The surface our binder covers is a glutamate-rich patch of helix and neighbouring loop on a DUF2007 domain-containing protein from Bacteroidaceae. The binder is a nanobody, numbered sequentially along its chain. Every structure and every conclusion about binding here is computed rather than measured.

Target: MEENVFESLVEVFRGNLWEAELIKGLLESAGVESMIKDETLSAVTSPYANMGGNVLVLVNKEEEVYAKEVVARRSV

Starting nanobody: QVQLVESGGGLVQAEGSLRLSCLVSGDISGVSWMGWYRQAPGKQREFVARILSSGGTFYADSVRGRFTISKDNSKKTLYLQMGSLQPEDTAVYYCRLKLSRSYWGQGTQVTVSS

Mutations always belong to the binder. Each mutant is compared with the parent sequence, meaning the best design so far.

In CDR3, Arg96 forms salt bridges with target Glu62 and Glu63, and Lys98 with target Glu33. Up, down or flat: predicted binding after Arg96Lys/Lys98Arg?

Result: Up, and this becomes the parent sequence. Lys96 keeps only target Glu62, while Arg98 still pairs with target Glu33. Charge is conserved, so side-chain shape may matter, though the contacts don't explain the gain.

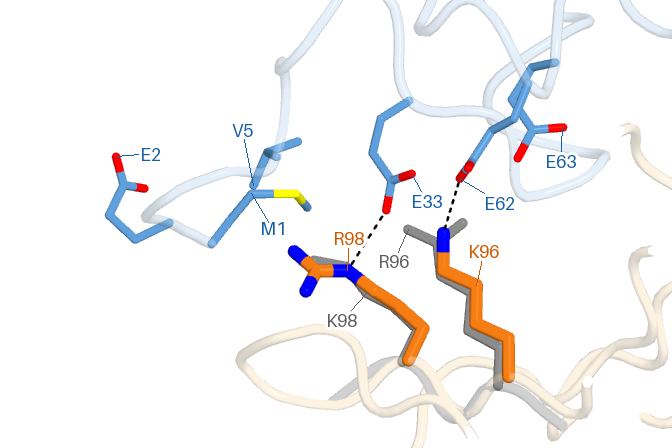
Arg96Lys/Lys98Arg near target Glu33, Glu62 and Glu63, with old side chains gray, new ones orange and target residues blue. Here and below, any dashes link polar atoms that lie close in one sampled model; the text follows the consensus of the predictions, so the two can differ.

Thr57 in CDR2 and Leu99 and Ser102 in CDR3 have no steady partners. Does Thr57Ile/Leu99Ser/Ser102Lys reduce the binder's predicted hold?

Result: No, the modelled hold becomes firmer, and we keep all three. Only Lys102 gains a contact, a salt bridge with target Glu33. Added positive charge on an acidic surface is the likeliest explanation.

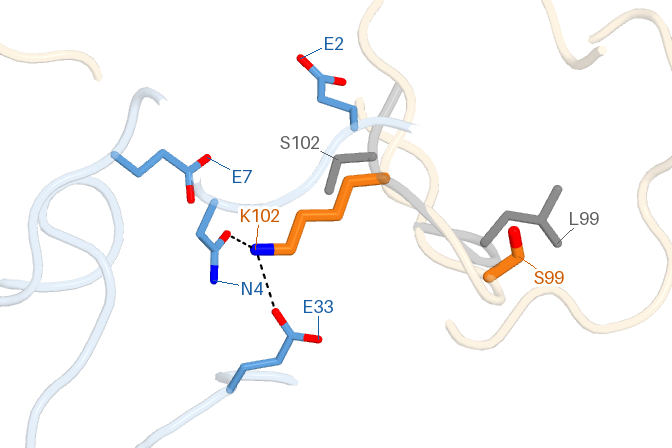
Ser102Lys and Leu99Ser near target Glu2, Asn4, Glu7 and Glu33.

Ser32 in CDR1 and Gly56 in CDR2 make no lasting contact with the target. Does Ser32Lys/Gly56Pro undermine what the parent sequence does well?

Result: No, it is predicted to build on it, and both carry forward. Neither new residue engages the target, so any explanation, such as proline stiffening the loop, is a guess.

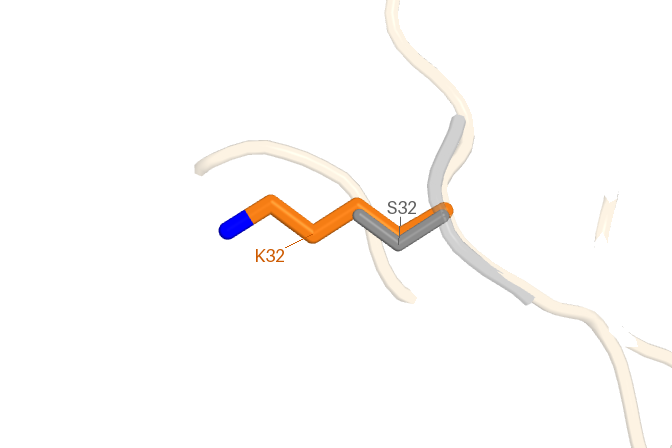
Ser32Lys, with no target residue close enough to draw.

Lys96 pairs with target Glu62. Lys102 now lies against target Glu3 and Val5, hydrogen-bonds to the Val5 backbone and pairs with Glu33. Does Lys96Arg/Lys102Ser give the target a stronger partner?

Result: No, a weaker one is predicted. Arg96 reaches target Glu3, Glu62 and Glu63, but Ser102 only grazes Glu3. The extra salt bridges apparently cannot replace the long, charged side chain at 102.

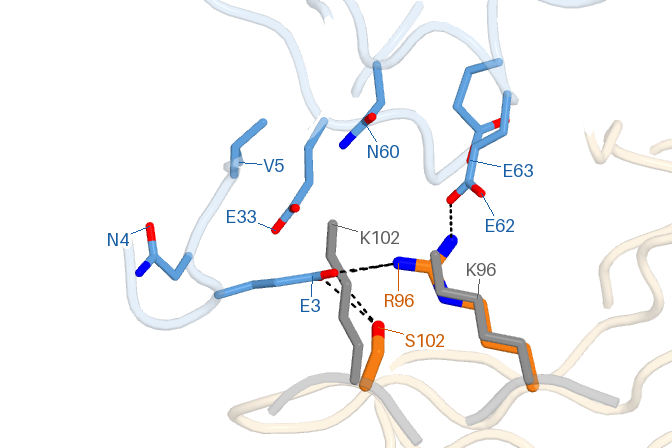
Lys96Arg/Lys102Ser near target Glu3, Val5, Glu33, Glu62 and Glu63.

Val31 in CDR1 has no steady partner, Arg98 pairs with target Glu33, and Arg101 in CDR3 rests on target Glu2. Which way does binding move after Val31Ala/Arg98Lys/Arg101Gly?

Result: Down, in the prediction. Lys98 keeps the salt bridge, while Gly101 hardly reaches target Glu2. Lost packing, a looser loop or the return to lysine could each contribute.

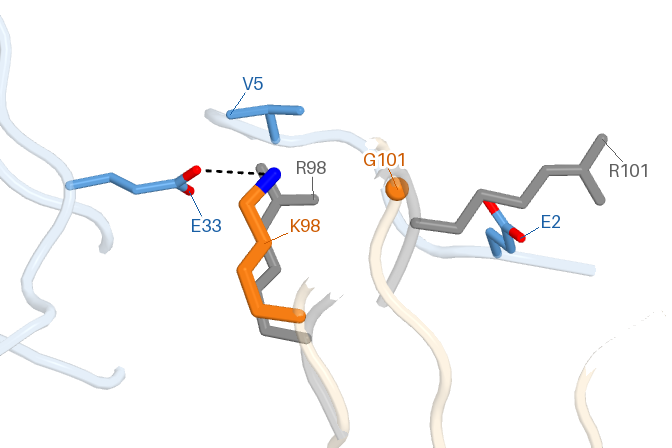
Arg98Lys and Arg101Gly near target Glu2, Val5 and Glu33.

Trp33 in CDR1 hydrogen-bonds to the backbone of target Gly31, while Lys96 and Arg98 pair with target Glu62 and Glu33. Does Trp33Asp/Lys96Arg/Arg98Tyr loosen the hold?

Result: Yes, the predicted hold is greatly reduced, and no reliable binding arrangement emerges. Adding an acid while removing a positive charge probably suits this glutamate-rich surface poorly.

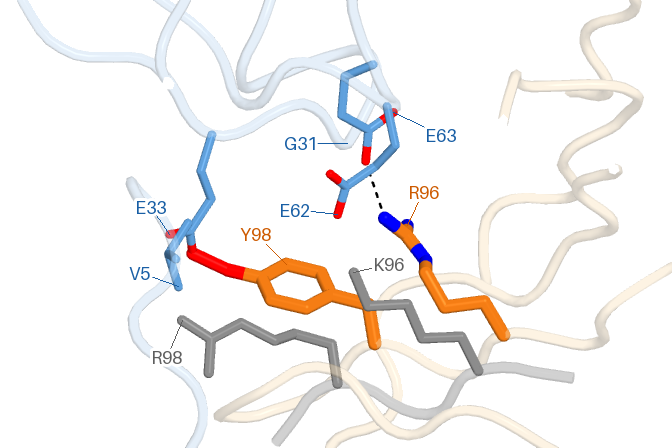
Arg98Tyr and Lys96Arg near target Gly31, Glu33, Glu62 and Glu63.

Tyr59 in CDR2 brushes target Tyr66, Arg101 rests on target Glu2, and Lys102 engages target Glu3, Val5 and Glu33. Does Tyr59Phe/Arg101Ser/Lys102Arg undercut the parent sequence?

Result: No, it is predicted to keep pace, and the parent sequence stays. Phe59 still brushes target Tyr66, and Ser101 grazes target Glu3. Arg102 hydrogen-bonds to the backbones of target Asn4 and Val5 and pairs with Glu7, perhaps offsetting what is lost.

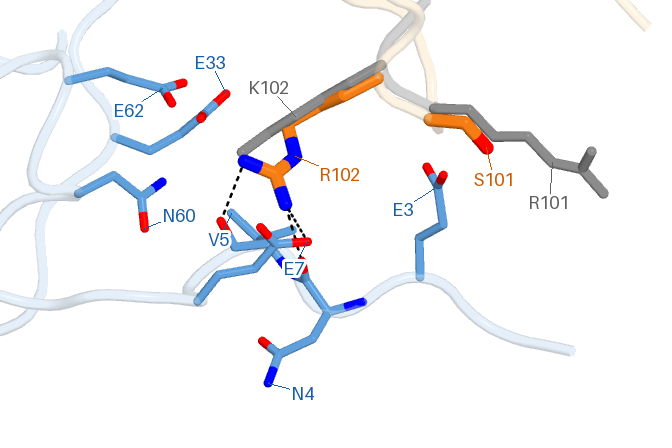
Lys102Arg and Arg101Ser near target Glu3, Asn4, Val5 and Glu7.

In CDR2, Arg50 hydrogen-bonds to the backbone of target Ala30, lies against Gly31 and pairs with Glu63. Phe58 sits on target Ala30. Does Arg50Lys/Phe58Tyr make a stronger partner?

Result: No, a far weaker one is predicted, without a dependable placement. Lysine may be unable to span backbone and acid as arginine's branched tip does, though the new hydroxyl at 58 could also interfere.

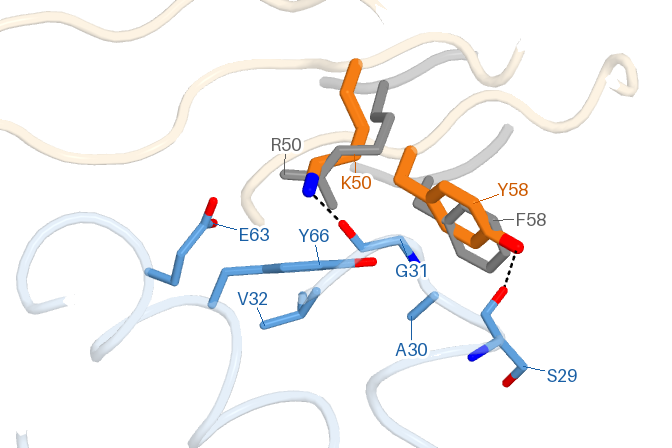
Arg50Lys/Phe58Tyr near target Ala30, Gly31 and Glu63.

Return to Arg98, paired with target Glu33, and Arg101, resting on target Glu2. Up, down or flat after Arg98Pro/Arg101Ser?

Result: Predicted binding is sharply down, with no trustworthy complex. Ser101 was tolerated in an earlier combination, so suspicion falls on proline, which removes a charge and constrains the backbone.

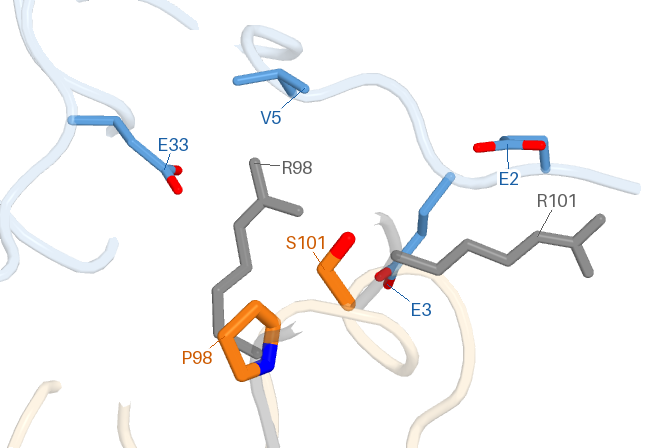
Arg98Pro/Arg101Ser laid onto the parent sequence's pose, near target Glu2, Glu3 and Glu33.

Tyr59 only skims target Tyr66, and Arg98 has its salt bridge to target Glu33. Is the hold reduced by Tyr59Val/Arg98Gln?

Result: Yes, it is predicted to weaken. Val59 still skims target Tyr66, but neutral Gln98 scarcely meets target Glu33. The missing salt bridge is the likelier cause.

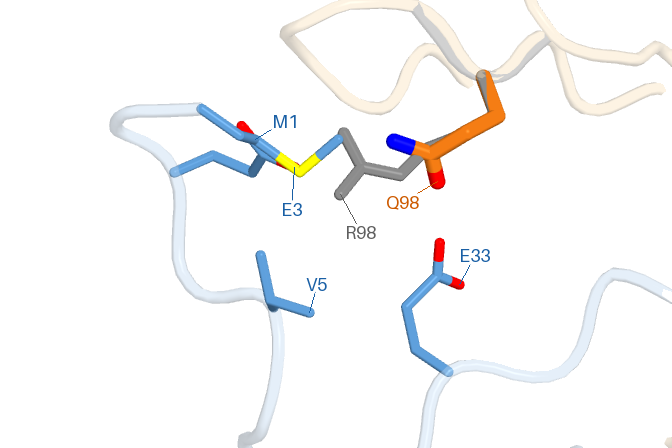
Arg98Gln near target Val5 and Glu33.

Trp33 bonds to target Gly31, Arg50 links target Ala30 and Glu63, and Arg98 pairs with target Glu33. Does Trp33Glu/Arg50Ile/Arg98Met undermine the parent sequence?

Result: Yes, severely, in a prediction that finds no convincing fit. Isoleucine and methionine cannot form salt bridges, and the added glutamate probably repels the target's acids.

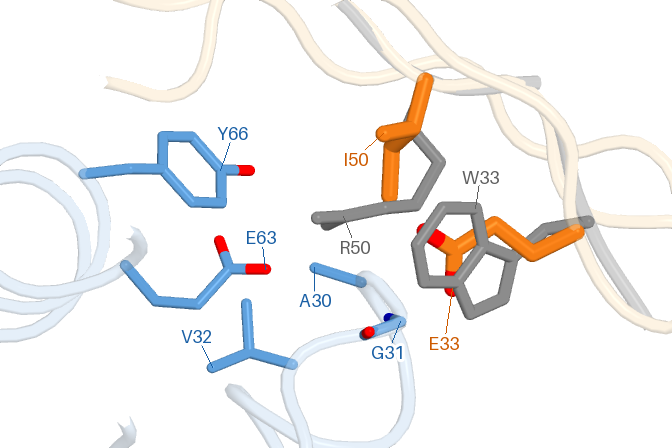
Arg50Ile and Trp33Glu laid onto the parent sequence's pose, near target Ala30, Gly31 and Glu63.

Arg50 and Phe58 both meet target Ala30, with Arg50 also reaching Glu63, while Tyr103 in CDR3 grazes target Glu3. Would Arg50Asp/Phe58Tyr/Tyr103Asp offer a stronger partner?

Result: No, a much weaker one is expected, and its position is uncertain. Both aspartates would face glutamates, making repulsion a plausible reason.

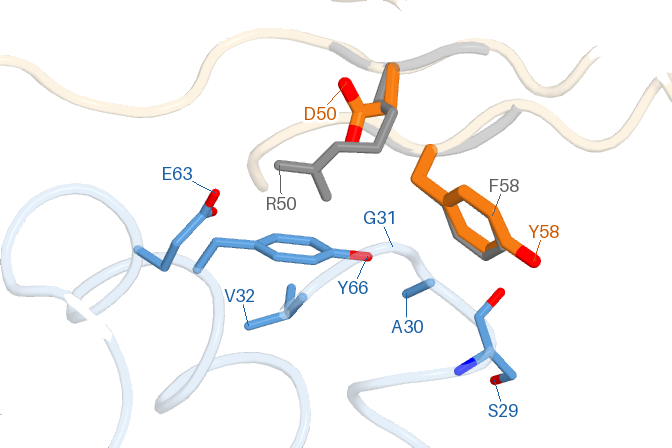
Arg50Asp and Phe58Tyr laid onto the parent sequence's pose, near target Ala30, Gly31 and Glu63.

Lys96 pairs with target Glu62, and Arg98 and Lys102 share target Glu33, with Lys102 also on Glu3 and Val5. Where does binding go after Lys96Arg/Arg98Lys/Lys102Ser?

Result: Down, as modelled. Arg96 pairs with target Glu62 and Glu63, and Lys98 with Glu33, but Ser102 retains only a glancing contact with Glu3. Reversing these earlier mutations seems to give back their benefit.

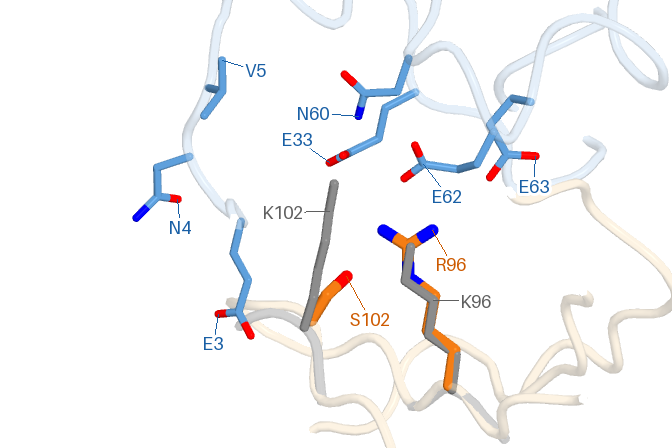
Lys102Ser and Lys96Arg near target Glu3, Val5, Glu33, Glu62 and Glu63.

In CDR2, Leu52 skims target Ser29, Ala30 and Gly31, Phe58 sits on Ala30, and Tyr59 brushes Tyr66. Does Leu52Tyr/Phe58Leu/Tyr59Arg lessen the hold?

Result: Yes, the predicted hold falls steeply, leaving no credible arrangement. A bulkier residue at 52 may crowd the target while leucine at 58 covers less of it, but we cannot separate the three mutations.

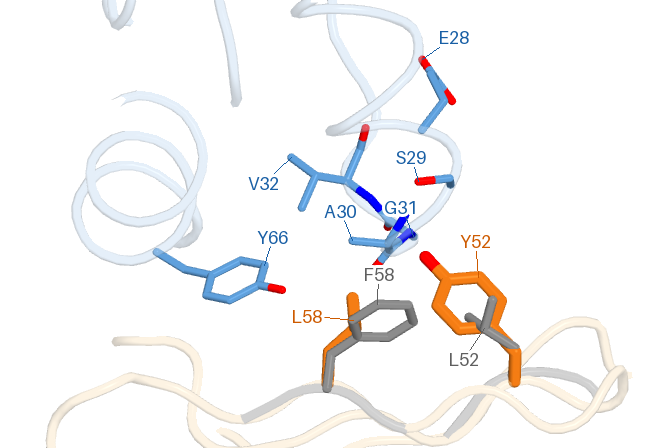
Leu52Tyr and Phe58Leu laid onto the parent sequence's pose, near target Ser29, Ala30 and Gly31.

Arg50 spans target Ala30 and Glu63, Arg101 rests on target Glu2, and Lys102 engages target Glu3, Val5 and Glu33. Does Arg50Asn/Arg101Lys/Lys102His erode what the parent sequence achieves?

Result: Yes, heavily, by prediction, and the binder has no reliable placement. Asparagine and mostly neutral histidine probably lack the reach and charge to maintain the salt bridges.

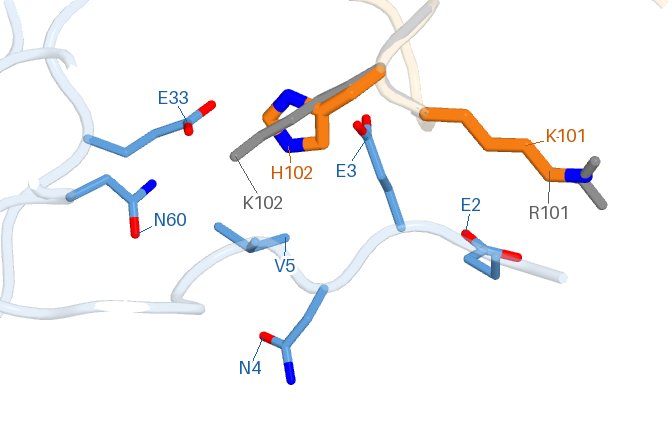
Lys102His and Arg101Lys laid onto the parent sequence's pose, near target Glu2, Glu3, Val5 and Glu33.

Gly30 in CDR1 and Ser54 in CDR2 have no steady partners, and Tyr103 grazes target Glu3. Does Gly30Ser/Ser54Asn/Tyr103Phe give the target a stronger partner?

Result: Yes, a stronger one is predicted, and we keep it. Ser30 and Asn54 still have no steady contact, but Phe103 lies against target Glu2. Binder Trp33 now also packs against and hydrogen-bonds to target Glu33, and Lys96 adds a salt bridge to target Glu3. The interface may have settled more closely, though no single mutation can take the credit.

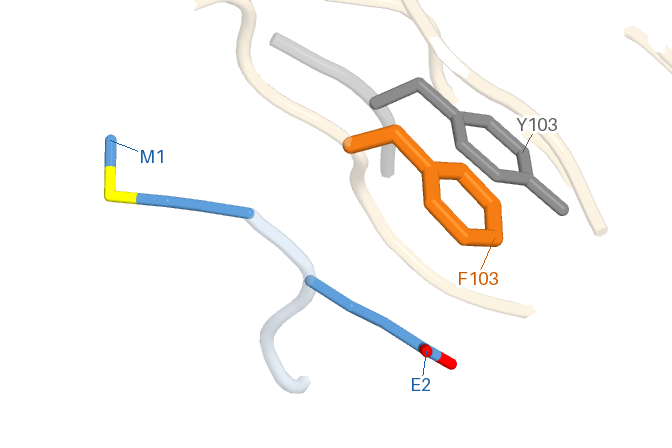
Tyr103Phe near target Met1 and Glu2.

This mutant is the best overall, with a confidently modelled interface and far better predicted binding than the start.

Final nanobody: QVQLVESGGGLVQAEGSLRLSCLVSGDISSVKWMGWYRQAPGKQREFVARILSNGPIFYADSVRGRFTISKDNSKKTLYLQMGSLQPEDTAVYYCKLRSSRKFWGQGTQVTVSS

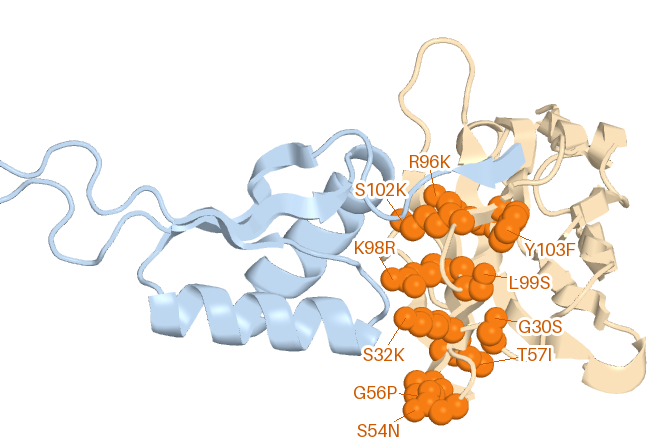
The whole final complex, with the target pale blue, the binder pale orange and side chains that differ from the start as orange spheres.

So what does this target want? The predictions favor long, positive side chains facing its glutamates: binder Arg50 at target Glu63 and the Ala30 backbone, Lys96 at Glu3 and Glu62, and Arg98 and Lys102 at Glu33. Arginine also appears workable at 102, and Arg101, which ends up paired with target Glu2, seems more negotiable.

They also favor aromatic rings, with binder Trp33 at target Gly31 and Glu33, Phe58 at Ala30 and Phe103 at Glu2. Framework residues Tyr37, Phe47 and Trp104 surround target Glu62, and binder Asp61 pairs with target Arg73, though none of these is tested here.

Judging from these combined mutations, the predictions argue against acids at binder positions 33, 50 and 103, any replacement of Arg50, neutral residues at 98 or 102, and reshaping positions 52, 58 and 59 together.